# Reshaping a minibinder against CitB

The starting design is an 81-residue helical minibinder that rests its third and fourth helices against the Bacillales transcriptional regulatory protein CitB (DpiA).

Target sequence: MEEIYVLIVEDDPKAADIYANYLKHMDGFSVCAIASSITEAEEALVLAKPDLVLLDIYFEESSGIDLLWHIRKEYRHVDVIMVTAAKEVAHVSEAIRGGAFDYILKPIILSRFQETLNKYRRYRQSLQGGELVNQKKVDELFRVAASEKPGAVQVKQRIEPSSMPKGIDYLTLKKVESYMEETGDEGKTAEEAASHLGMSRTTSRRYLEYLVSVNKVKAELSYGTVGRPERKYYWV

Starting design: MKREKKEIKKIAKKLEKSDDSEEINKLLKELLTIFSKMGFKPSIKSFLKLIIKNIDYMNEKMLKRQIKRLKKIIEKELKKW

Computed backbone of the complex, before any changes:
Amino acid sequence: MEEIYVLIVEDDPKAADIYANYLKHMDGFSVCAIASSITEAEEALVLAKPDLVLLDIYFEESSGIDLLWHIRKEYRHVDVIMVTAAKEVAHVSEAIRGGAFDYILKPIILSRFQETLNKYRRYRQSLQGGELVNQKKVDELFRVAASEKPGAVQVKQRIEPSSMPKGIDYLTLKKVESYMEETGDEGKTAEEAASHLGMSRTTSRRYLEYLVSVNKVKAELSYGTVGRPERKYYWV
Amino acid sequence: MKREKKEIKKIAKKLEKSDDSEEINKLLKELLTIFSKMGFKPSIKSFLKLIIKNIDYMNEKMLKRQIKRLKKIIEKELKKW
Repeated sequence: MEEIYVLIVEDDPKAADIYANYLKHMDGFSVCAIASSITEAEEALVLAKPDLVLLDIYFEESSGIDLLWHIRKEYRHVDVIMVTAAKEVAHVSEAIRGGAFDYILKPIILSRFQETLNKYRRYRQSLQGGELVNQKKVDELFRVAASEKPGAVQVKQRIEPSSMPKGIDYLTLKKVESYMEETGDEGKTAEEAASHLGMSRTTSRRYLEYLVSVNKVKAELSYGTVGRPERKYYWV
Repeated sequence: MKREKKEIKKIAKKLEKSDDSEEINKLLKELLTIFSKMGFKPSIKSFLKLIIKNIDYMNEKMLKRQIKRLKKIIEKELKKW
């Protein structure tokens, strides 16, 4: 598999270091440069010849959106993923129109970052070869490039110890996660998980609801024969 | 200018053999000093600065790629002199 060369365009050196470290530990990716300004990024596009650019919108004297358009004009085979604090719908809309592959909101969750990069790698893999295409293959390629929709197959997120909210212990969370991964296809209640894992129902529910919040578990109401609904959790 | 050309070739040979990023960084800085004295294209100096700035973020494969590309650019420019 061909290595994907990544340019990070980020003016905060702490953030850039975090992204570079994440990429260093991902198979199939190599950082070729970090640019702390739009000017440096333009130089790196010429000199380092990246395949992928991780691009922030906010820079002191210019916008990353302008660089996105420049890349689409002058570097047509370079892909862009936005990584930014910009939450305005207008910015998201402009990134979509500019052909950005994805848009990641800061603060970065490692699992979201990994999910996006792995999706991008699969997209690059799907484009390999000189094969002719039919309409079915064309449709498949466009589905791979699109963001996953509710009800579509979701890439499961990796949870980092440093991102734990208050009241959630990482080791305990991994135990709940592993239980759900092994058995959650059948739907489990908080009581069933609690009994198996040796914890209170209240604690079990807290961890299960956290896993719902990070899209590793789905919760649904289920009606039993006794007529009372119960909340069941499914591994996603 | 023959002296500088010989020194550049010597440093390039050392770059090929080195697996130590600290040694590579030192050799690149030596090259930058030499090219700053000579009338080489500004792009060679910019490329050297780019690699030096980013050497700690590059894995072994990426660094080797960039050194290989740098050598080709240097060899092309040296033929003009």

On helix 3, the binder's Phe47, Leu50 and Tyr57 meet the target's Leu47, Ala44 and Ile34, respectively, while its Lys53 pairs with target Glu40. On helix 4, Met62 and Arg65 lie against target Tyr5.

All structures and outcomes here come from computation, not measurement. Each step makes swaps in the binder and is compared with the working design, the best so far.

## 1. What does Lys53Glu/Asp56Glu/Arg69Asn do?

Prediction: a large loss, with no reliable pose. Lys53 had a salt bridge to target Glu40, which glutamate could repel, and Arg69 had a hydrogen bond to the backbone of target Leu47. Either change could matter, but the three swaps cannot be separated. All are dropped.

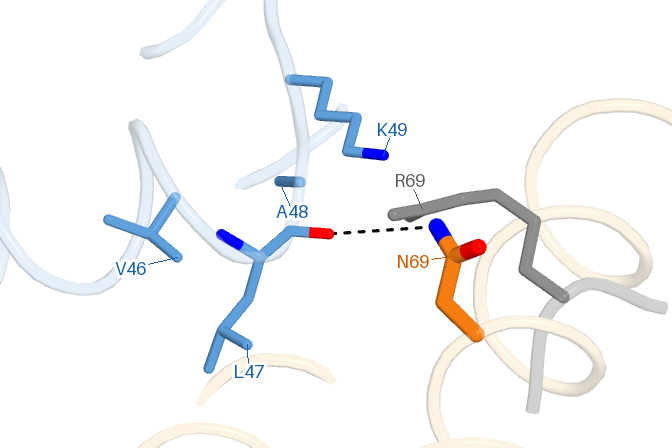
Arg69Asn near target Leu47 and Lys49, with the old side chain gray, the new one orange and target residues blue. Only one of the repeated predictions is pictured each time, with dashes for its possible hydrogen bonds; only those that persist from model to model count as bonds in the text.

## 2. How does Ser43Ile/Met58Leu fare?

Prediction: a large gain. Ser43, on helix 3, only grazed target Leu47, whereas isoleucine packs against it. In the loop, Leu58 settles onto target Cys32, which methionine hardly reached. Better nonpolar packing plausibly outweighs a lost hydrogen bond from Asn59 to target Ser30. Both swaps enter the working design, sharing the credit.

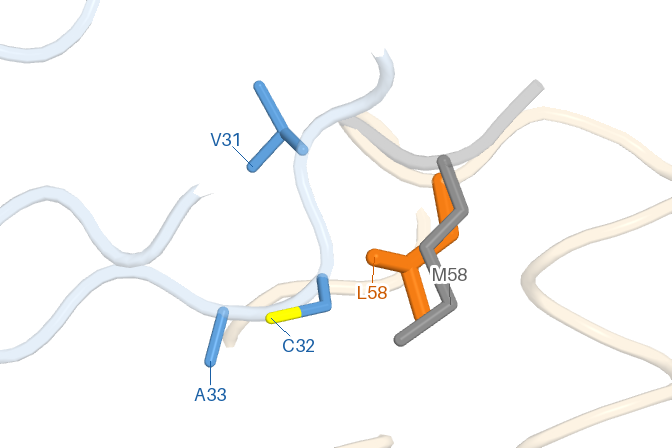
Met58Leu beside target Val31, Cys32 and Ala33.

## 3. What happens with Ser46Gly?

Prediction: essentially no change. This helix 3 serine only brushes target Glu43 and Leu47, so there is little to lose. Ile43 and Phe47 pick up contacts while Leu50 and Asn54 leave target Ala33, perhaps an even trade. Serine stays.

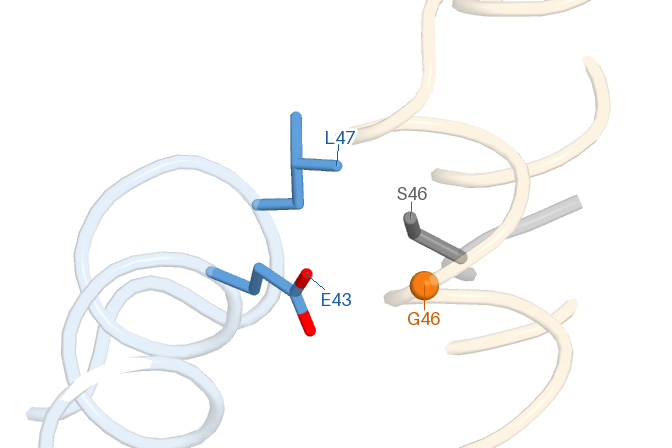
Ser46Gly near target Glu43 and Leu47.

## 4. Where does Leu50Ala/Met62Gln lead?

Prediction: a large loss, and the pose becomes uncertain. Leu50 covered target Ala33, Glu40 and Ala44, while Met62 covered target Tyr5, Val31 and Cys32. Shrinking one and making the other polar probably removes too much nonpolar packing. Neither is kept.

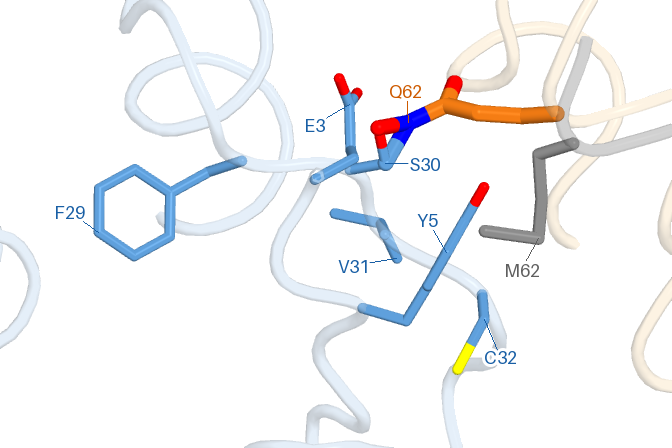
Met62Gln near target Tyr5, Val31 and Cys32.

## 5. What is the effect of Leu50Arg?

Prediction: the effect is strongly negative. Arginine forms salt bridges with target Glu40 and Glu43 but gives up leucine's contact with target Ala33, and Ile43, Tyr57 and Met62 each lose some packing. The long, charged side chain may unsettle the wider fit. Leucine remains.

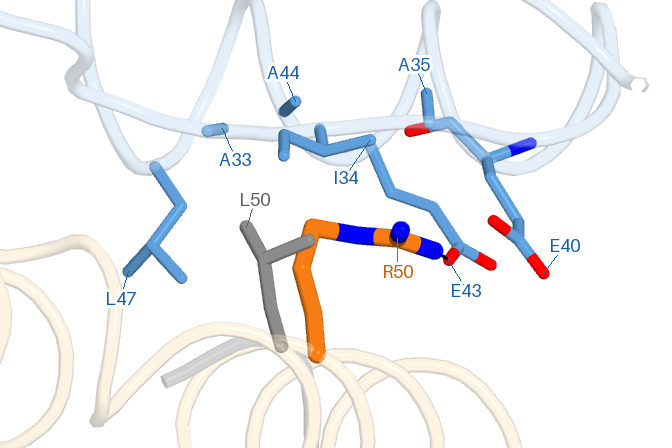
Leu50Arg among target Ala33, Glu40, Glu43 and Ala44.

## 6. How does Tyr57Glu compare?

Prediction: it underperforms in silico by a wide margin. Tyrosine hydrogen-bonded to target Asp17 and packed across Asp17, Ala20 and Ile34. Glutamate keeps Ile34 and pairs with target Lys24, but brings negative charge close to Asp17. Repulsion and reduced packing are likely causes, and the swap is discarded.

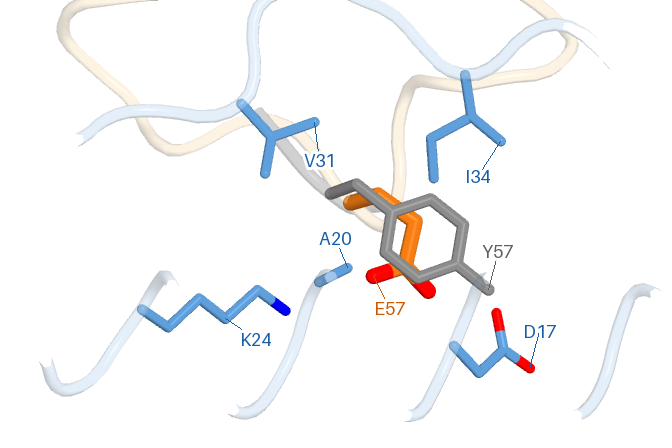
Tyr57Glu near target Asp17, Ala20, Lys24 and Ile34.

## 7. What does Ile73Ala do?

Prediction: a gain. Either side chain at this helix 4 position makes only glancing contact with target Leu47. Elsewhere, Ile43 gains packing on target Glu43 and Val46, and Ser46 on Glu43. Less bulk may let helix 3 settle differently, an indirect effect. Ala73 is carried forward.

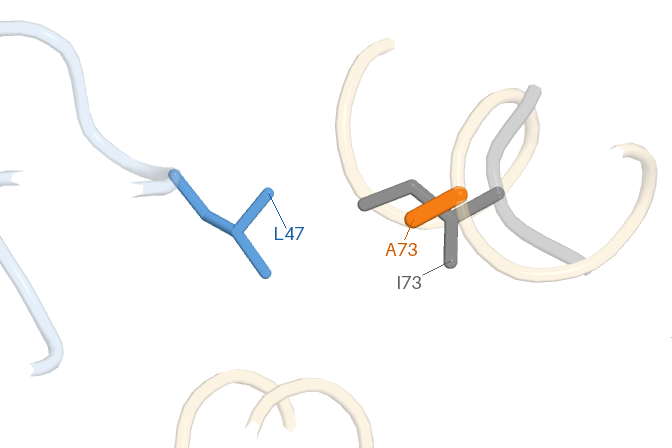
Ile73Ala beside target Leu47.

## 8. How does Arg69Ile fare?

Prediction: about level. Isoleucine trades a backbone hydrogen bond to target Leu47 for packing on that residue, and no longer places positive charge beside target Lys49. These effects may cancel. The working design keeps arginine.

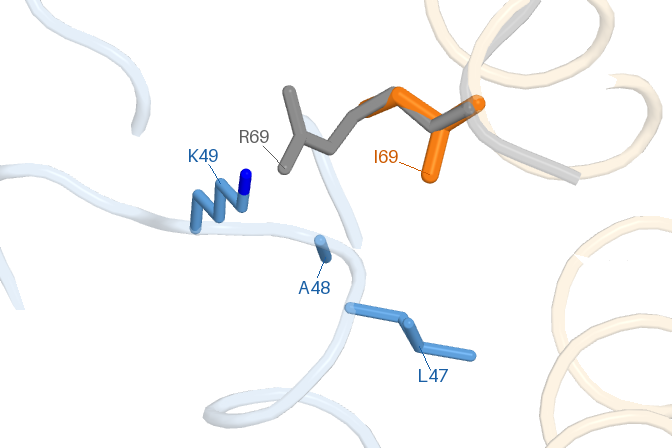
Arg69Ile near target Leu47, Ala48 and Lys49.

## 9. What happens with Ile43Phe/Tyr57Phe/Met62Phe?

Prediction: a loss. Phe43 retains target Leu47 but loses Glu43 and Val46. Phe57, lacking a hydroxyl, cannot hydrogen-bond to target Asp17 and shifts toward Val31 and Ala33. Phe62 exchanges target Val31 for Ala48. No single swap can be blamed, and none is retained.

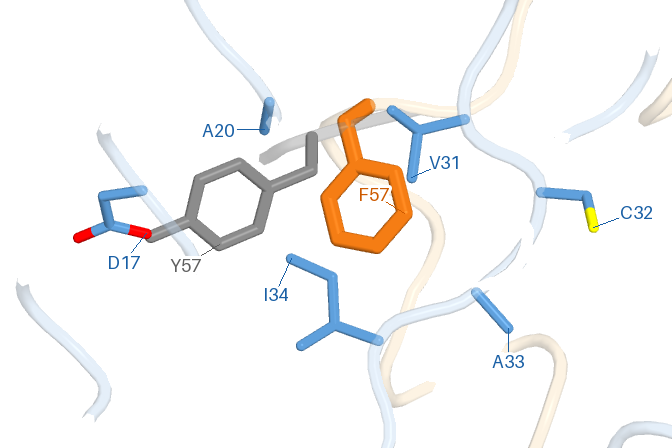
Tyr57Phe near target Asp17, Val31, Ala33 and Ile34.

## 10. Where does Arg69Tyr lead?

Prediction: a large loss. Tyrosine still packs on target Lys49 but loses the hydrogen bond to target Leu47. Isoleucine lost that bond at no apparent cost, so the difference may be that the ring offers no packing on Leu47 in return. Arginine stays.

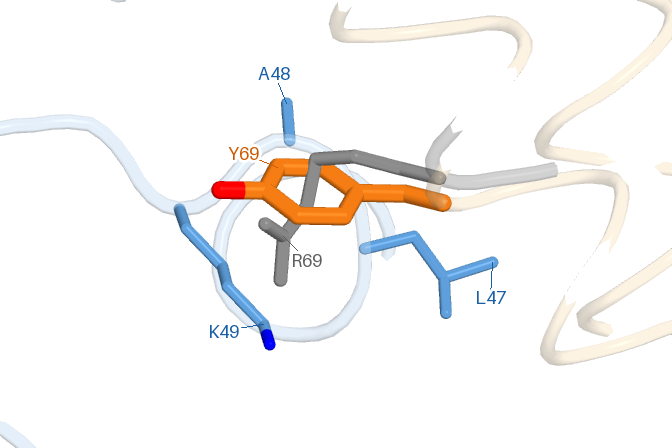
Arg69Tyr beside target Leu47, Ala48 and Lys49.

## 11. How does Ile43Met/Tyr57Ala compare?

Prediction: the effect is negative. Methionine preserves isoleucine's contacts with target Glu43, Val46 and Leu47. Alanine abandons target Asp17 and Ala20 and scarcely reaches Ile34, making it the likelier cause, though it is not tested alone. Both are dropped.

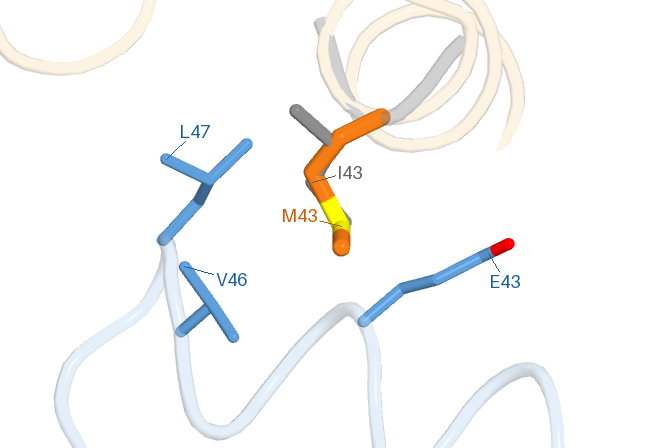
Ile43Met against target Glu43, Val46 and Leu47.

## 12. What does Ser46Gly do with Ala73 present?

Prediction: it outperforms the working design in silico. Glycine gives up the hydrogen bond serine now makes to target Glu43, and Ile43 leaves target Leu47. Meanwhile, Leu50 gains packing on target Glu40, and Arg69 on target Ala48. These shifts do not clearly explain the gain, but the contrast with step 3 suggests that context matters. Gly46 is kept.

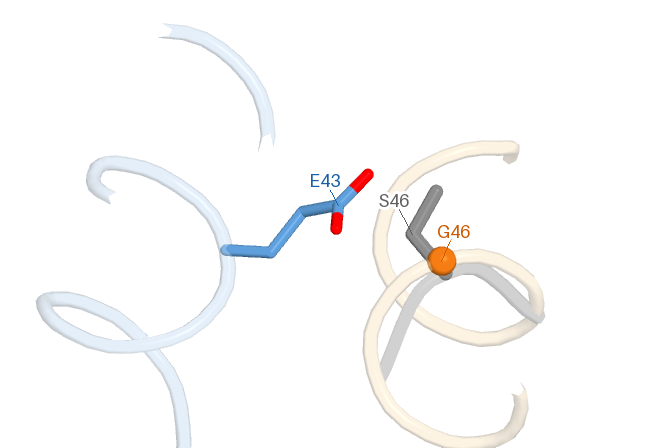
Ser46Gly beside target Glu43.

## 13. What is the effect of Met62Ser?

Prediction: no appreciable change. Serine still touches target Tyr5 and replaces packing on Val31 and Cys32 with a hydrogen bond to Val31's backbone. Leu58 takes up packing on target Val31, and Lys61 forms a salt bridge with target Glu3, possibly compensating. Methionine stays.

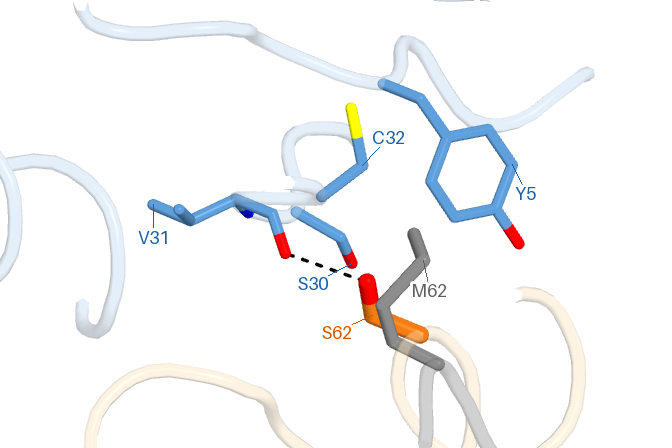
Met62Ser near target Tyr5, Val31 and Cys32.

## 14. How does Leu50Met/Asn54Trp/Arg65Trp fare?

Prediction: it underperforms heavily in silico. Met50 adds contacts with target Ile34 and Ala35, and Trp54 reaches target Pro13 and Ala16. Trp65 adds target Cys32 but loses a backbone hydrogen bond to Lys49. Tyr57 lets go of target Asp17, Ala20 and Ile34, suggesting that the added bulk displaces it. All three are discarded.

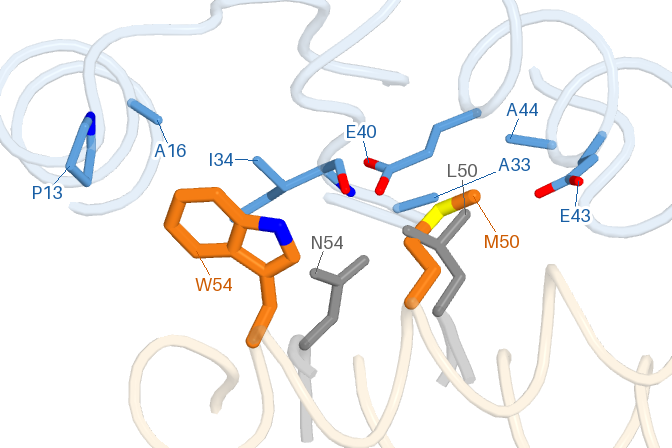
Leu50Met and Asn54Trp near target Pro13, Ala16, Ile34 and Glu40.

## 15. What happens with Ser21Lys/Phe35Leu/Met62Ser?

Prediction: a gain. Ser62 again hydrogen-bonds to the backbone of target Val31, with Leu58 and Lys61 responding as in step 13. Positions 21 and 35, on helix 2, have no lasting target contact before or after. Since Met62Ser alone was neutral, they probably contribute, though the contacts do not show how. All three are kept.

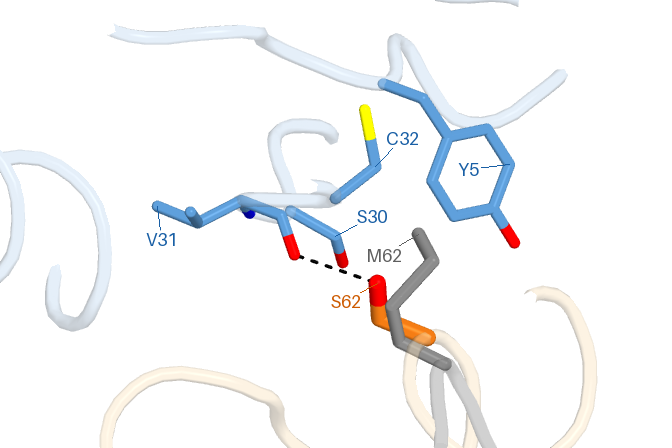
Met62Ser beside target Ser30, Val31 and Cys32.

## The resulting design

The best design carries Ser21Lys/Phe35Leu/Ser43Ile/Ser46Gly/Met58Leu/Met62Ser/Ile73Ala. It far outperforms the start in silico, and its interface is predicted with confidence.

Final sequence: MKREKKEIKKIAKKLEKSDDKEEINKLLKELLTILSKMGFKPIIKGFLKLIIKNIDYLNEKSLKRQIKRLKKAIEKELKKW

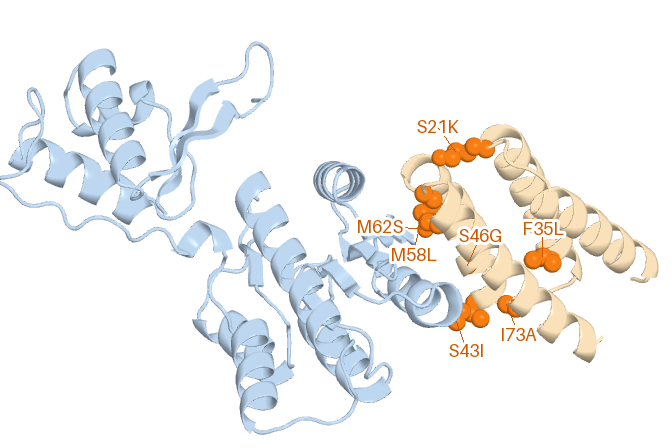
The final complex, with the target pale blue, the binder pale orange and side chains that differ from the start as orange spheres.

## What this target wants from a binder

The predictions favor moderately sized nonpolar side chains at three binder positions: Ile43 on target Glu43 and Val46, Leu50 on target Glu40, and Leu58 on target Val31 and Cys32. They also favor Tyr57, whose ring covers target Ala20 and Ile34 while its hydroxyl can bond to Asp17. Every design that replaces Leu50 or Tyr57 fares worse.

Phe47 on target Leu47, Lys53 paired with target Glu40, and Asn54 and Arg65 bonding to the target backbone persist throughout the working designs, though none is tested alone. Small residues suit binder positions 46 and 73 in combination. Position 62 accepts methionine or serine, and position 69 arginine or isoleucine.

The predictions argue against arginine at 50, glutamate at 57, tyrosine at 69 and added bulk that disturbs Tyr57. Here, a new salt bridge is not predicted to repay the disruption of existing packing.